# Shaping a nanobody against a RimI-like enzyme

A glutamate on a helix, with hydrophobic side chains and several positive charges nearby, marks this site on the ribosomal protein S18 acetylase RimI-like enzyme from Alphaproteobacteria. The binder is a nanobody (VHH). Every structure and outcome here comes from computation, not measurement, and real binding may differ.

Target sequence: MPEAITTRRLTRETAGLLENIADEVFDDEISVQRLKAYLESPGHLMILAVCGKQVIGQIAAYVHRHPDQASDVYIDNLGVAPPFQRRGVARRLVDEVLAWGKTLGCDQAWVVTDPENHAARALYEGRGAAAEPIVMFSYKL

Starting nanobody: QVQLVESGGALVQPGGSLRLSCAASGFISDFYAMRWYRQAPGKEREWVAGMYTGSVYSSYEDSVKGRFTISRDDARNTVYLQMNSLKPEDTAVYYCNVQDDGNYWGQGTQVTVSS

The two are predicted to dock like this:
């Protein structure tokens, strides 16, 4: 039997798991300085998928708080190493973020992806998300 | 600014044990990565083990898993690598690495496993 895949919330206590990351889980190398700032920022959640003490997947999300409306959860990033794809890892990570948002009283979760990212679209639609076209504006700062 | 000094490298027989130490000075942050790397003759430097301050997890390269243990003594500001069941293929210069805002390396300590 292959080793079980488990999930862990990223905290200061679990951060050592990030020393052993499979390819393509994150877009770039972990910066210790950025990681420290991330761990000190409230409202962020990262869940790591772990196999044999190697990080083979991650999902990053944060809660958007409003003074007059219910909070929502934004799914910022999701990556699963190719050898571990199509094994339910991404679905499990999404489900855990959705559960986290519910415990915080959030009334929705949302995520954006490129129209051509068919794998991501299939994942989110398979988990019951409704797709809506939007226009994203950006400013260079 | 961080300065690192490794010690403990020695000649040891196969099956033996050795503990490497990395004394750090100048630490300000309470959050940083601690790592050991090694470089055998004619080979590229390879990561061996790593941990973060405060984490209950340490990570290891597959060939040393179960034999090597990385640890830290907060009071002495020292990082260790306990090496057990040493094999000739563990022969290398071992380097300590610490990363916070900066990325710091020690000078290395030679470990030789030979009968």
């Amino acid at each position: 039997m292959p080793e079980a895949i488990t999930t862990r919330r990223l905290t200061r206590e679990t951060a050592g798991l990030l020393e052993n990351i499979a390819d393509e889980v994150f877009d770039d190398e972990i910066s210790v300085q950025r990681l420290k700032a991330y761990l000190e920022s409230p409202g962020h959640l990262m869940i790591l998928a772990v196999c044999g003490k190697q990080v083979i997947g991650q999902i990053a999300a944060y809660v958007h708080r409003h003074p007059d409306q219910a909070s929502d959860v934004y799914i910022d990033n999701l990556g699963v190493a190719p050898p571990f794809q199509r094994r339910g890892v991404a679905r499990r990570l999404v489900d855990e973020v959705l559960a986290w948002g519910k415990t915080l009283g959030c009334d929705q979760a949302w995520v954006v992806t490129d129209p051509e990212n068919h794998a991501a679209r299939a994942l989110y639609e398979g988990r019951g998300a409704a797709a809506e076209p939007i226009v994203m504006f950006s400013y260079k700062l | 600014q961080v300065q690192l000094v490794e010690s403990g490298g020695a000649l040891v027989q196969p099956g033996g044990s050795l503990r490497l130490s990395c004394a750090a000075s100048g630490f300000i942050s309470d959050f940083y990565a601690m790592r050991w790397y090694r470089q055998a003759p004619g080979k590229e430097r390879e990561w061996v083990a790593g941990m973060y301050t405060g984490s209950v997890y340490s990570s290891y390269e597959d060939s040393v898993k179960g034999r090597f243990t990385i640890s830290r003594d907060d009071a002495r500001n020292t990082v260790y690598l306990q090496m057990n069941s040493l094999k000739p293929e563990d022969t290398a210069v071992y380097y300590c690495n610490v990363q916070d805002d900066g990325n710091y390396w020690g000078q290395g300590t030679q470990v030789t496993v030979s009968s």

Numbering runs sequentially along each chain, with no antibody scheme. That glutamate is the target's E19, and at the start the binder's R35, W47, Y52 and S59 surround it. The binder's F31 lies against the target's R12, A15, V32, L35, K36 and L39. All changes are in the binder, and each variant is compared with the parent sequence, the best design so far.

## Y52W+S59Y

Problem: Does the Y52W+S59Y variant hold on to the target more tightly?

Solution: Seemingly yes, by the prediction. Both positions are in CDR2. The binder's W52 keeps the tyrosine's contacts with the target's A15, E19, V32 and L35, including the hydrogen bond to E19, and adds G16. The binder's Y59 gives up the serine's bond to the target's G16 backbone but reaches N20 and hydrogen-bonds to the K53 backbone.

Elsewhere, the binder's S58 gains a backbone bond to the target's K53, its Y57 meets that lysine, and its W47 bonds to E19, while its S55 loses its hydrogen bonds. Larger rings probably cover more surface, though the credit is shared. Both changes enter the parent sequence.

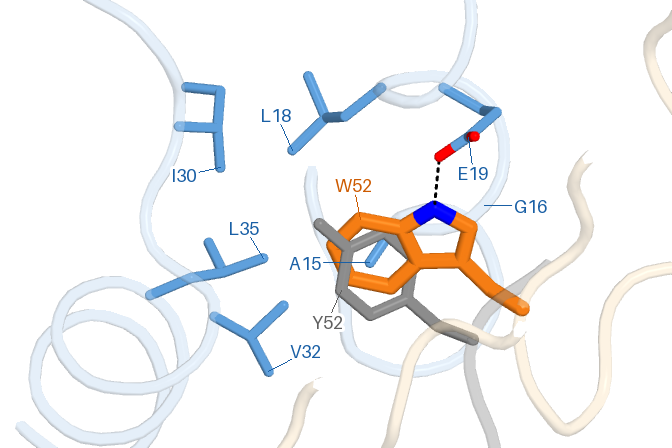
Y52W near the target's A15, E19, V32 and L35, with the old side chain gray, the new one orange and target residues blue. In every panel, a dashed line is a polar contact in that particular model; the description keeps to bonds found in a majority of the models.

## D30Q+Y57M

Problem: In which direction does D30Q+Y57M push predicted binding?

Solution: Sharply downward. In the parent sequence, D30 in CDR1 forms a salt bridge with the target's R12, and Y57 in CDR2 rests on the target's L17 and K53. Glutamine removes the charge and methionine removes the ring. The variant cannot be placed reliably, and either loss could be responsible.

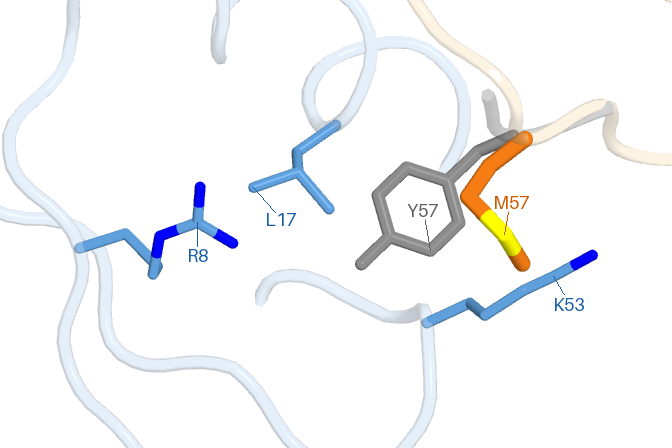
Y57M, overlaid on the parent's pose, beside the target's R8, L17 and K53.

## Y57W

Problem: Is Y57W predicted to bind better than, worse than, or the same as the parent sequence?

Solution: Better. The binder's tryptophan keeps contact with the target's L17 and K53 and extends to R8 and T14. A broad ring plausibly suits this patch, where a leucine and the long carbon stems of arginine and lysine offer surface to lie on. W57 is carried forward.

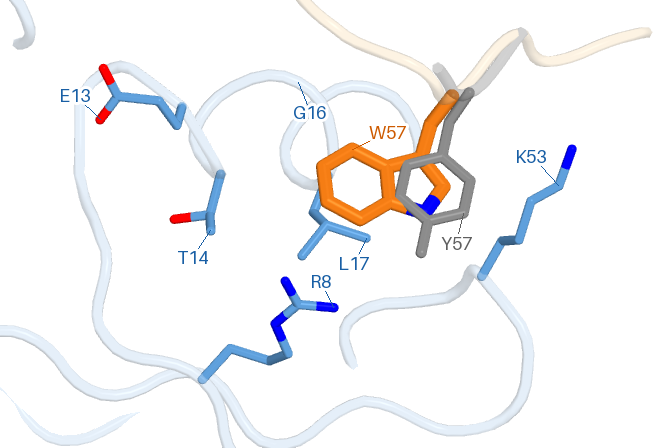
Y57W with the target's R8, T14, L17 and K53.

## D100S

Problem: Does D100S tighten the nanobody's hold?

Solution: Seemingly not; its predicted grip loosens greatly. The binder's D100, in CDR3, only grazes the target's V32 and Q33, yet with serine there no dependable complex emerges. Such faint contacts do not explain the drop.

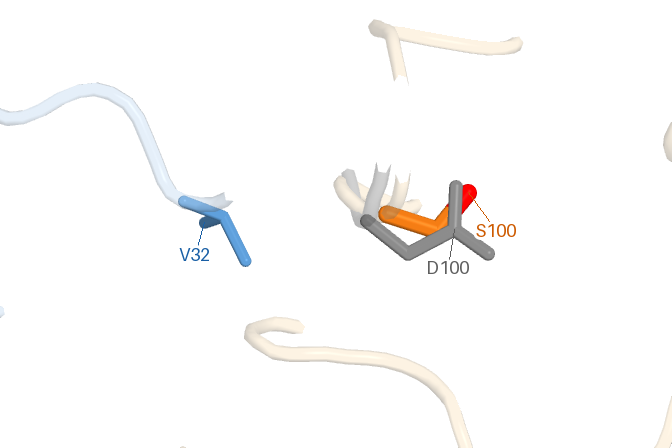
D100S, overlaid on the parent's pose, near the target's V32.

## S58T+D100S

Problem: Which way does S58T+D100S move computed binding?

Solution: Far downward. The binder's S58, in CDR2, bonds to the target's K53 through its backbone, which threonine could also do. The placement is again uncertain, however, as it is with D100S alone.

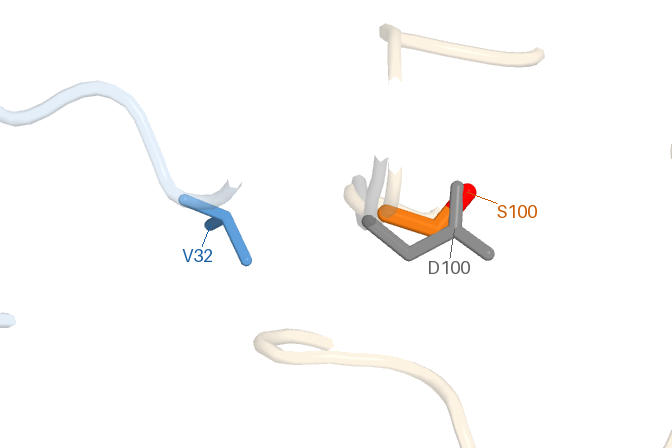
D100S from the double variant, overlaid on the parent's pose, near the target's V32.

## S58T

Problem: Is S58T alone better, worse, or the same for predicted binding?

Solution: About the same. The binder's T58 keeps the bond to the target's K53. Because the backbone makes that bond, an added methyl group probably matters little. The parent sequence stays as it is.

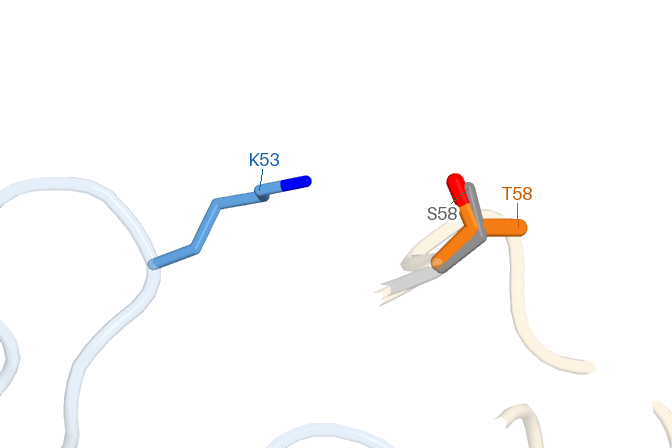
S58T beside the target's K53.

## S29L+D30H+Y32R

Problem: Does the S29L+D30H+Y32R variant grip more firmly?

Solution: Seemingly not; the modelled hold is much weaker. In the parent's CDR1, S29 hydrogen-bonds to the target's K36, D30 pairs with the target's R12, and Y32 brushes the target's V32. The variant removes a hydroxyl and a negative charge and adds a positive one near a basic patch. Its position on the target is unresolved, and no single change can be blamed.

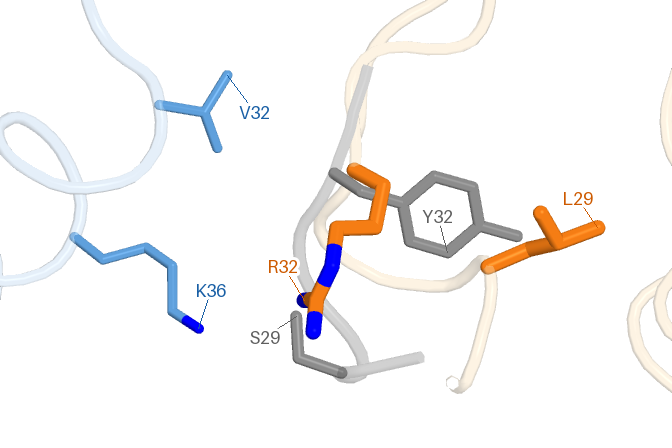
Y32R and S29L, overlaid on the parent's pose, near the target's V32 and K36.

## T53S+S58T+D100S

Problem: In which direction does T53S+S58T+D100S push predicted binding?

Solution: Upward. The binder's position 53, in CDR2, makes no lasting contact as threonine or serine. Its T58 keeps the backbone bond to the target's K53, its S100 still skims the target's V32 and Q33, and its D101 loses a salt bridge to the target's K36.

The contacts do not explain the gain. Only T53S separates this variant from S58T+D100S, so it makes the difference in this setting, perhaps through loop shape. All three changes join the parent sequence.

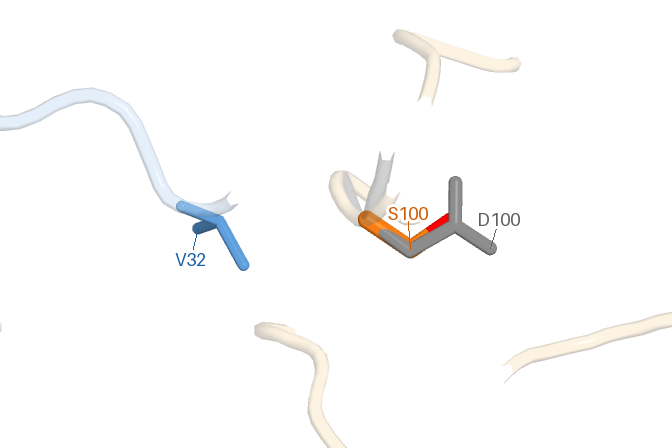
D100S from the triple variant, near the target's V32.

## D101S

Problem: How does D101S compare with the parent sequence in predicted binding?

Solution: Much worse. The binder's D101, in CDR3, has only a glancing contact with the target's Q33, and serine has no persistent one. That seems too little to account for the result, although the negative charge might help at a distance near the target's K36.

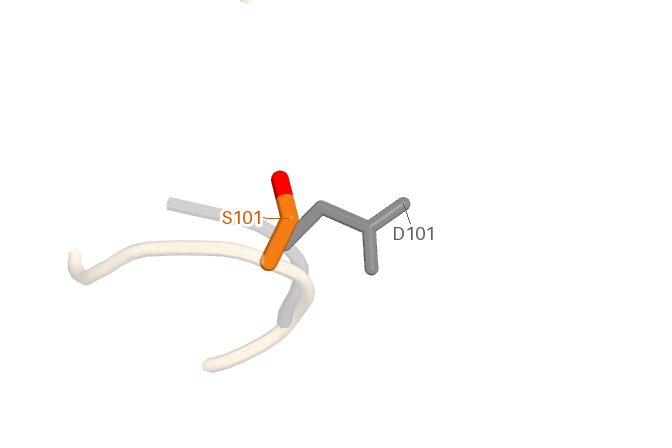
D101S, with the parent overlaid on the variant's pose and no target residue close enough to draw.

## Y59L

Problem: Does Y59L hold the target more tightly?

Solution: Seemingly not; its computed grip slackens a great deal. The binder's leucine still meets the target's E19 and N20 but loses K53, and it has no hydroxyl for that residue's backbone. The binder's T58 also loses its bond to the lysine, while its S55 regains bonds to the target's E13 and G16. Hydrophobic bulk alone appears insufficient.

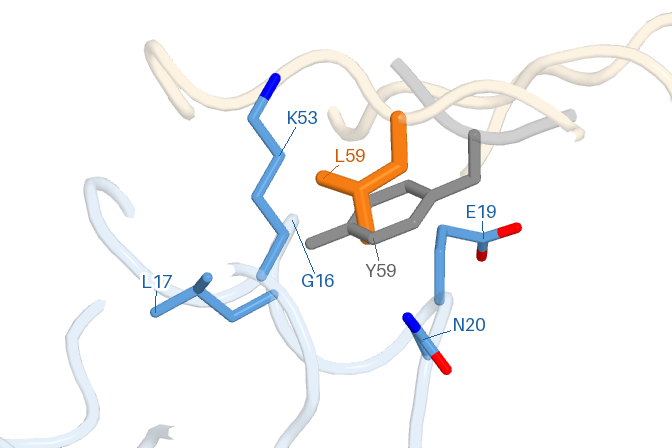
Y59L among the target's E19, N20 and K53.

## A33M

Problem: Which way does A33M shift predicted binding?

Solution: Steeply downward. The binder's A33, in CDR1, sits just within reach of the target's E19 and V32. With methionine, the model finds no convincing arrangement, possibly because the longer side chain crowds the space beside E19.

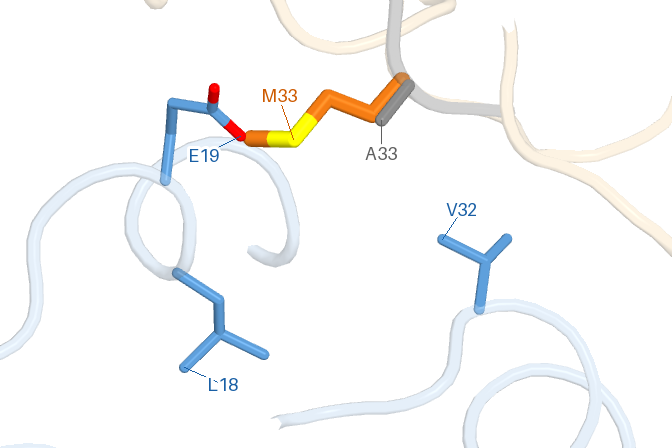
A33M, overlaid on the parent's pose, near the target's L18, E19 and V32.

## D30F+W57M+T58I

Problem: Is D30F+W57M+T58I expected to bind better, worse, or the same?

Solution: Far worse. The binder's F30 trades a salt bridge with the target's R12 for a faint touch. Its M57 keeps only the target's L17, losing R8, T14, G16 and K53, while its I58 preserves the backbone bond. The lost charge and ring are the likely causes, but they cannot be separated.

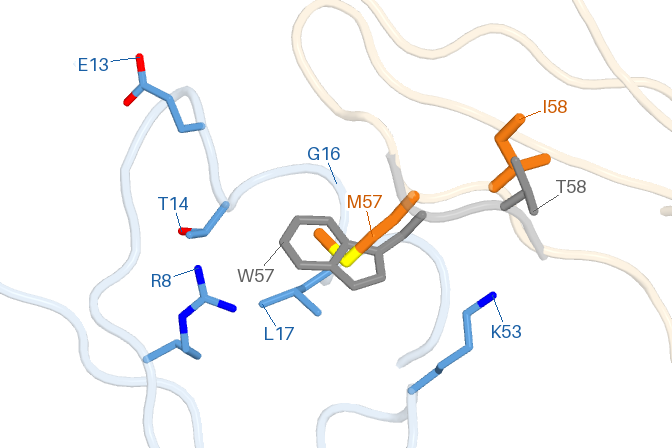
W57M and T58I near the target's R8, T14, L17 and K53.

## S29N+R35L

Problem: Does the S29N+R35L variant hold on more tightly?

Solution: Seemingly not; the predicted grip is far looser. Asparagine replaces the serine that bonds to the target's K36, and leucine cannot make the salt bridge from the binder's R35 to the target's E19. No trustworthy complex results. Leaving that glutamate without a countercharge is a plausible cause, though not an isolated one.

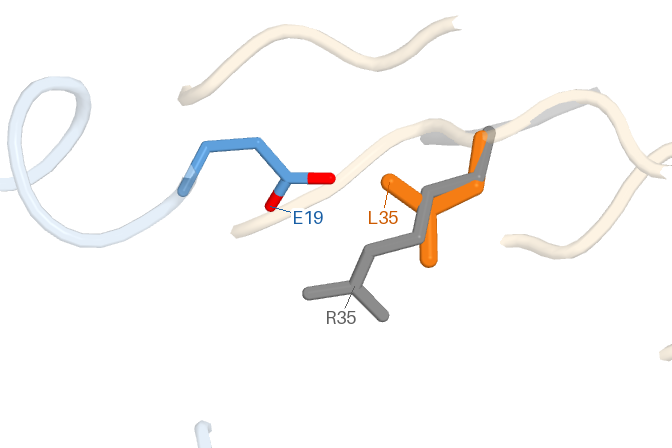
R35L, overlaid on the parent's pose, beside the target's E19.

## W52Y+W57Y+Q99E

Problem: In which direction does W52Y+W57Y+Q99E push modelled binding?

Solution: Nowhere much; it stays about level. The binder's Y52 loses the target's A15 and the hydrogen bond to E19. Its Y57 covers less surface but hydrogen-bonds to the target's R8. In CDR3, E99 keeps the glutamine's contact and hydrogen bond with the target's V32. Tyrosines seem workable in this combination, though gains and losses may cancel. The parent sequence is retained.

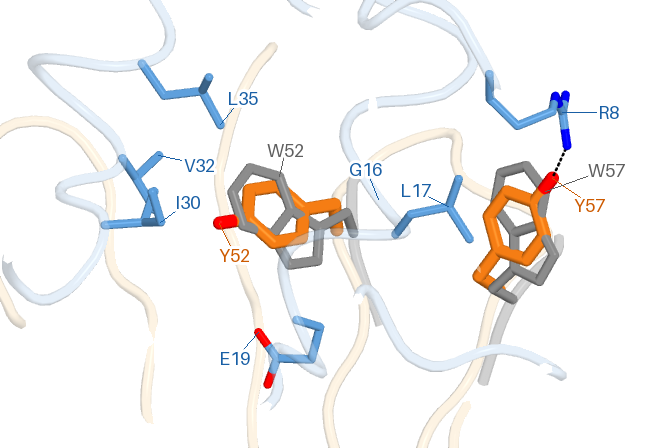
W52Y and W57Y with the target's R8, L17, E19, V32 and L35.

## D30L+F31G+S100R

Problem: Is D30L+F31G+S100R better, worse, or the same in the prediction?

Solution: Much worse. Glycine removes the binder's ring from the target's hydrophobic patch around A15, V32, L35 and L39. Leucine removes the charge facing the target's R12, and arginine puts a long cation near the target's Q33. The binding geometry becomes uncertain, and any of the three may contribute.

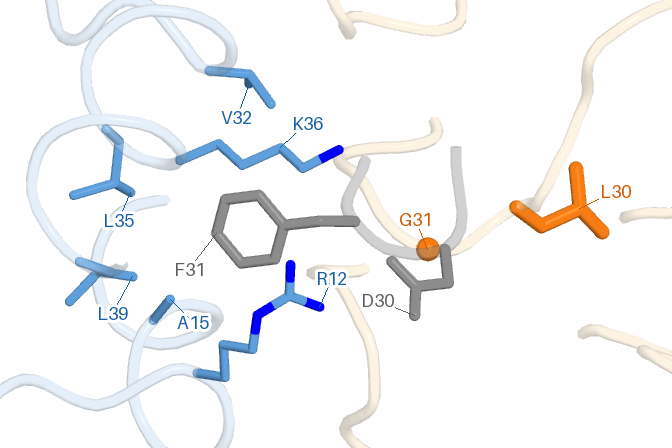
F31G and D30L, overlaid on the parent's pose, near the target's R12, A15, V32, L35, K36 and L39.

## Y59S

Problem: Does Y59S strengthen the hold?

Solution: Seemingly not; the predicted grip weakens greatly. The binder's serine touches only the target's E19. As with leucine, the binder's T58 loses its bond to the target's K53 and its S55 bonds to the target's E13 and G16 instead. Serine has a hydroxyl, but apparently lacks the reach that tyrosine gives it.

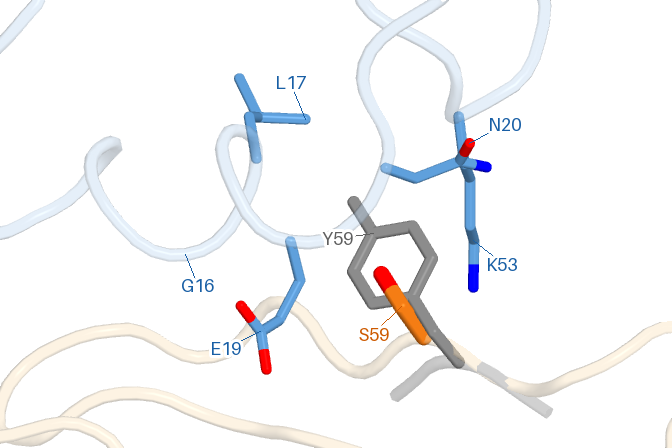
Y59S near the target's E19, N20 and K53.

## W52F+W57Y+Y59S

Problem: Where does W52F+W57Y+Y59S take computed binding?

Solution: Far downward. The binder's F52 covers the same residues as tryptophan but cannot hydrogen-bond to the target's E19, and its W47 loses that bond too. The binder's Y57 bonds to the target's R8, but positions 57, 58 and 59 all release the target's K53. Y59S alone gives a large drop, so the cost of the other changes is unclear.

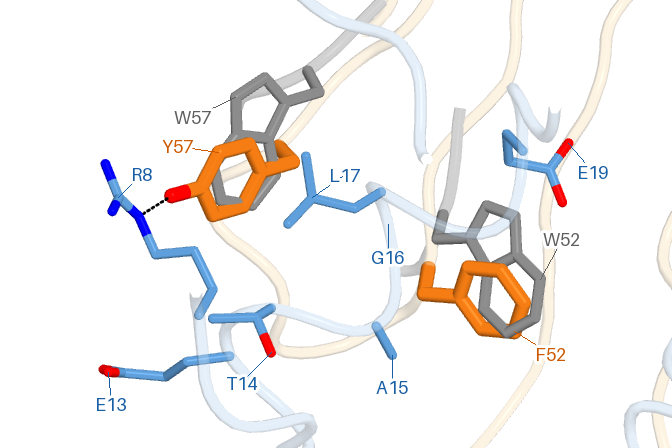
W52F and W57Y with the target's R8, A15, G16, L17 and E19.

## What the target wants

The best design carries Y52W+T53S+Y57W+S58T+S59Y+D100S. It is predicted to bind far better than the start, with a confidently modelled interface.

Best sequence: QVQLVESGGALVQPGGSLRLSCAASGFISDFYAMRWYRQAPGKEREWVAGMWSGSVWTYYEDSVKGRFTISRDDARNTVYLQMNSLKPEDTAVYYCNVQSDGNYWGQGTQVTVSS

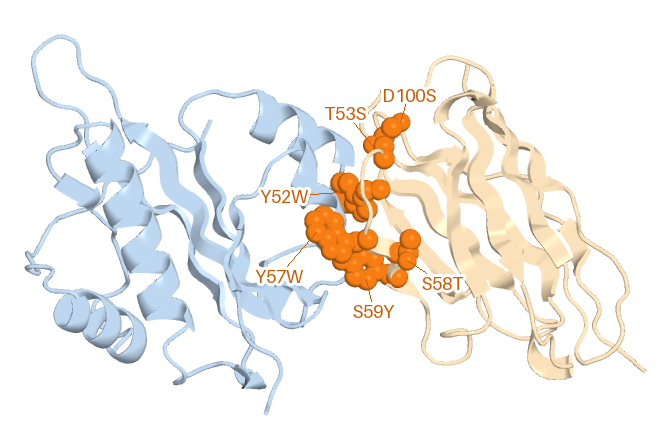
The whole complex, with the target pale blue, the binder pale orange and side chains that differ from the start as orange spheres.

The predictions favor surrounding the target's E19 with a countercharge and hydrogen-bonding rings, supplied by the binder's R35, W47 and W52. They favor a broad aromatic at binder position 57, preferably tryptophan, over the target's R8, T14 and L17. The clearest preference is for tyrosine at binder position 59, reaching the target's K53 backbone and apparently supporting the backbone bond from position 58, where serine and threonine both serve.

In CDR1, the favored designs keep F31 on the hydrophobic patch, D30 against the target's R12 and S29 against the target's K36, although these are only tested in combinations. In CDR3, the binder's Q99 holds the target's V32.

The predictions argue against leucine or serine at binder position 59, methionine's bulk at 33, and removing the aspartate at 101. They favor S100 only alongside the binder's S53 and T58, so even residues at the fringe of the interface need judging in context.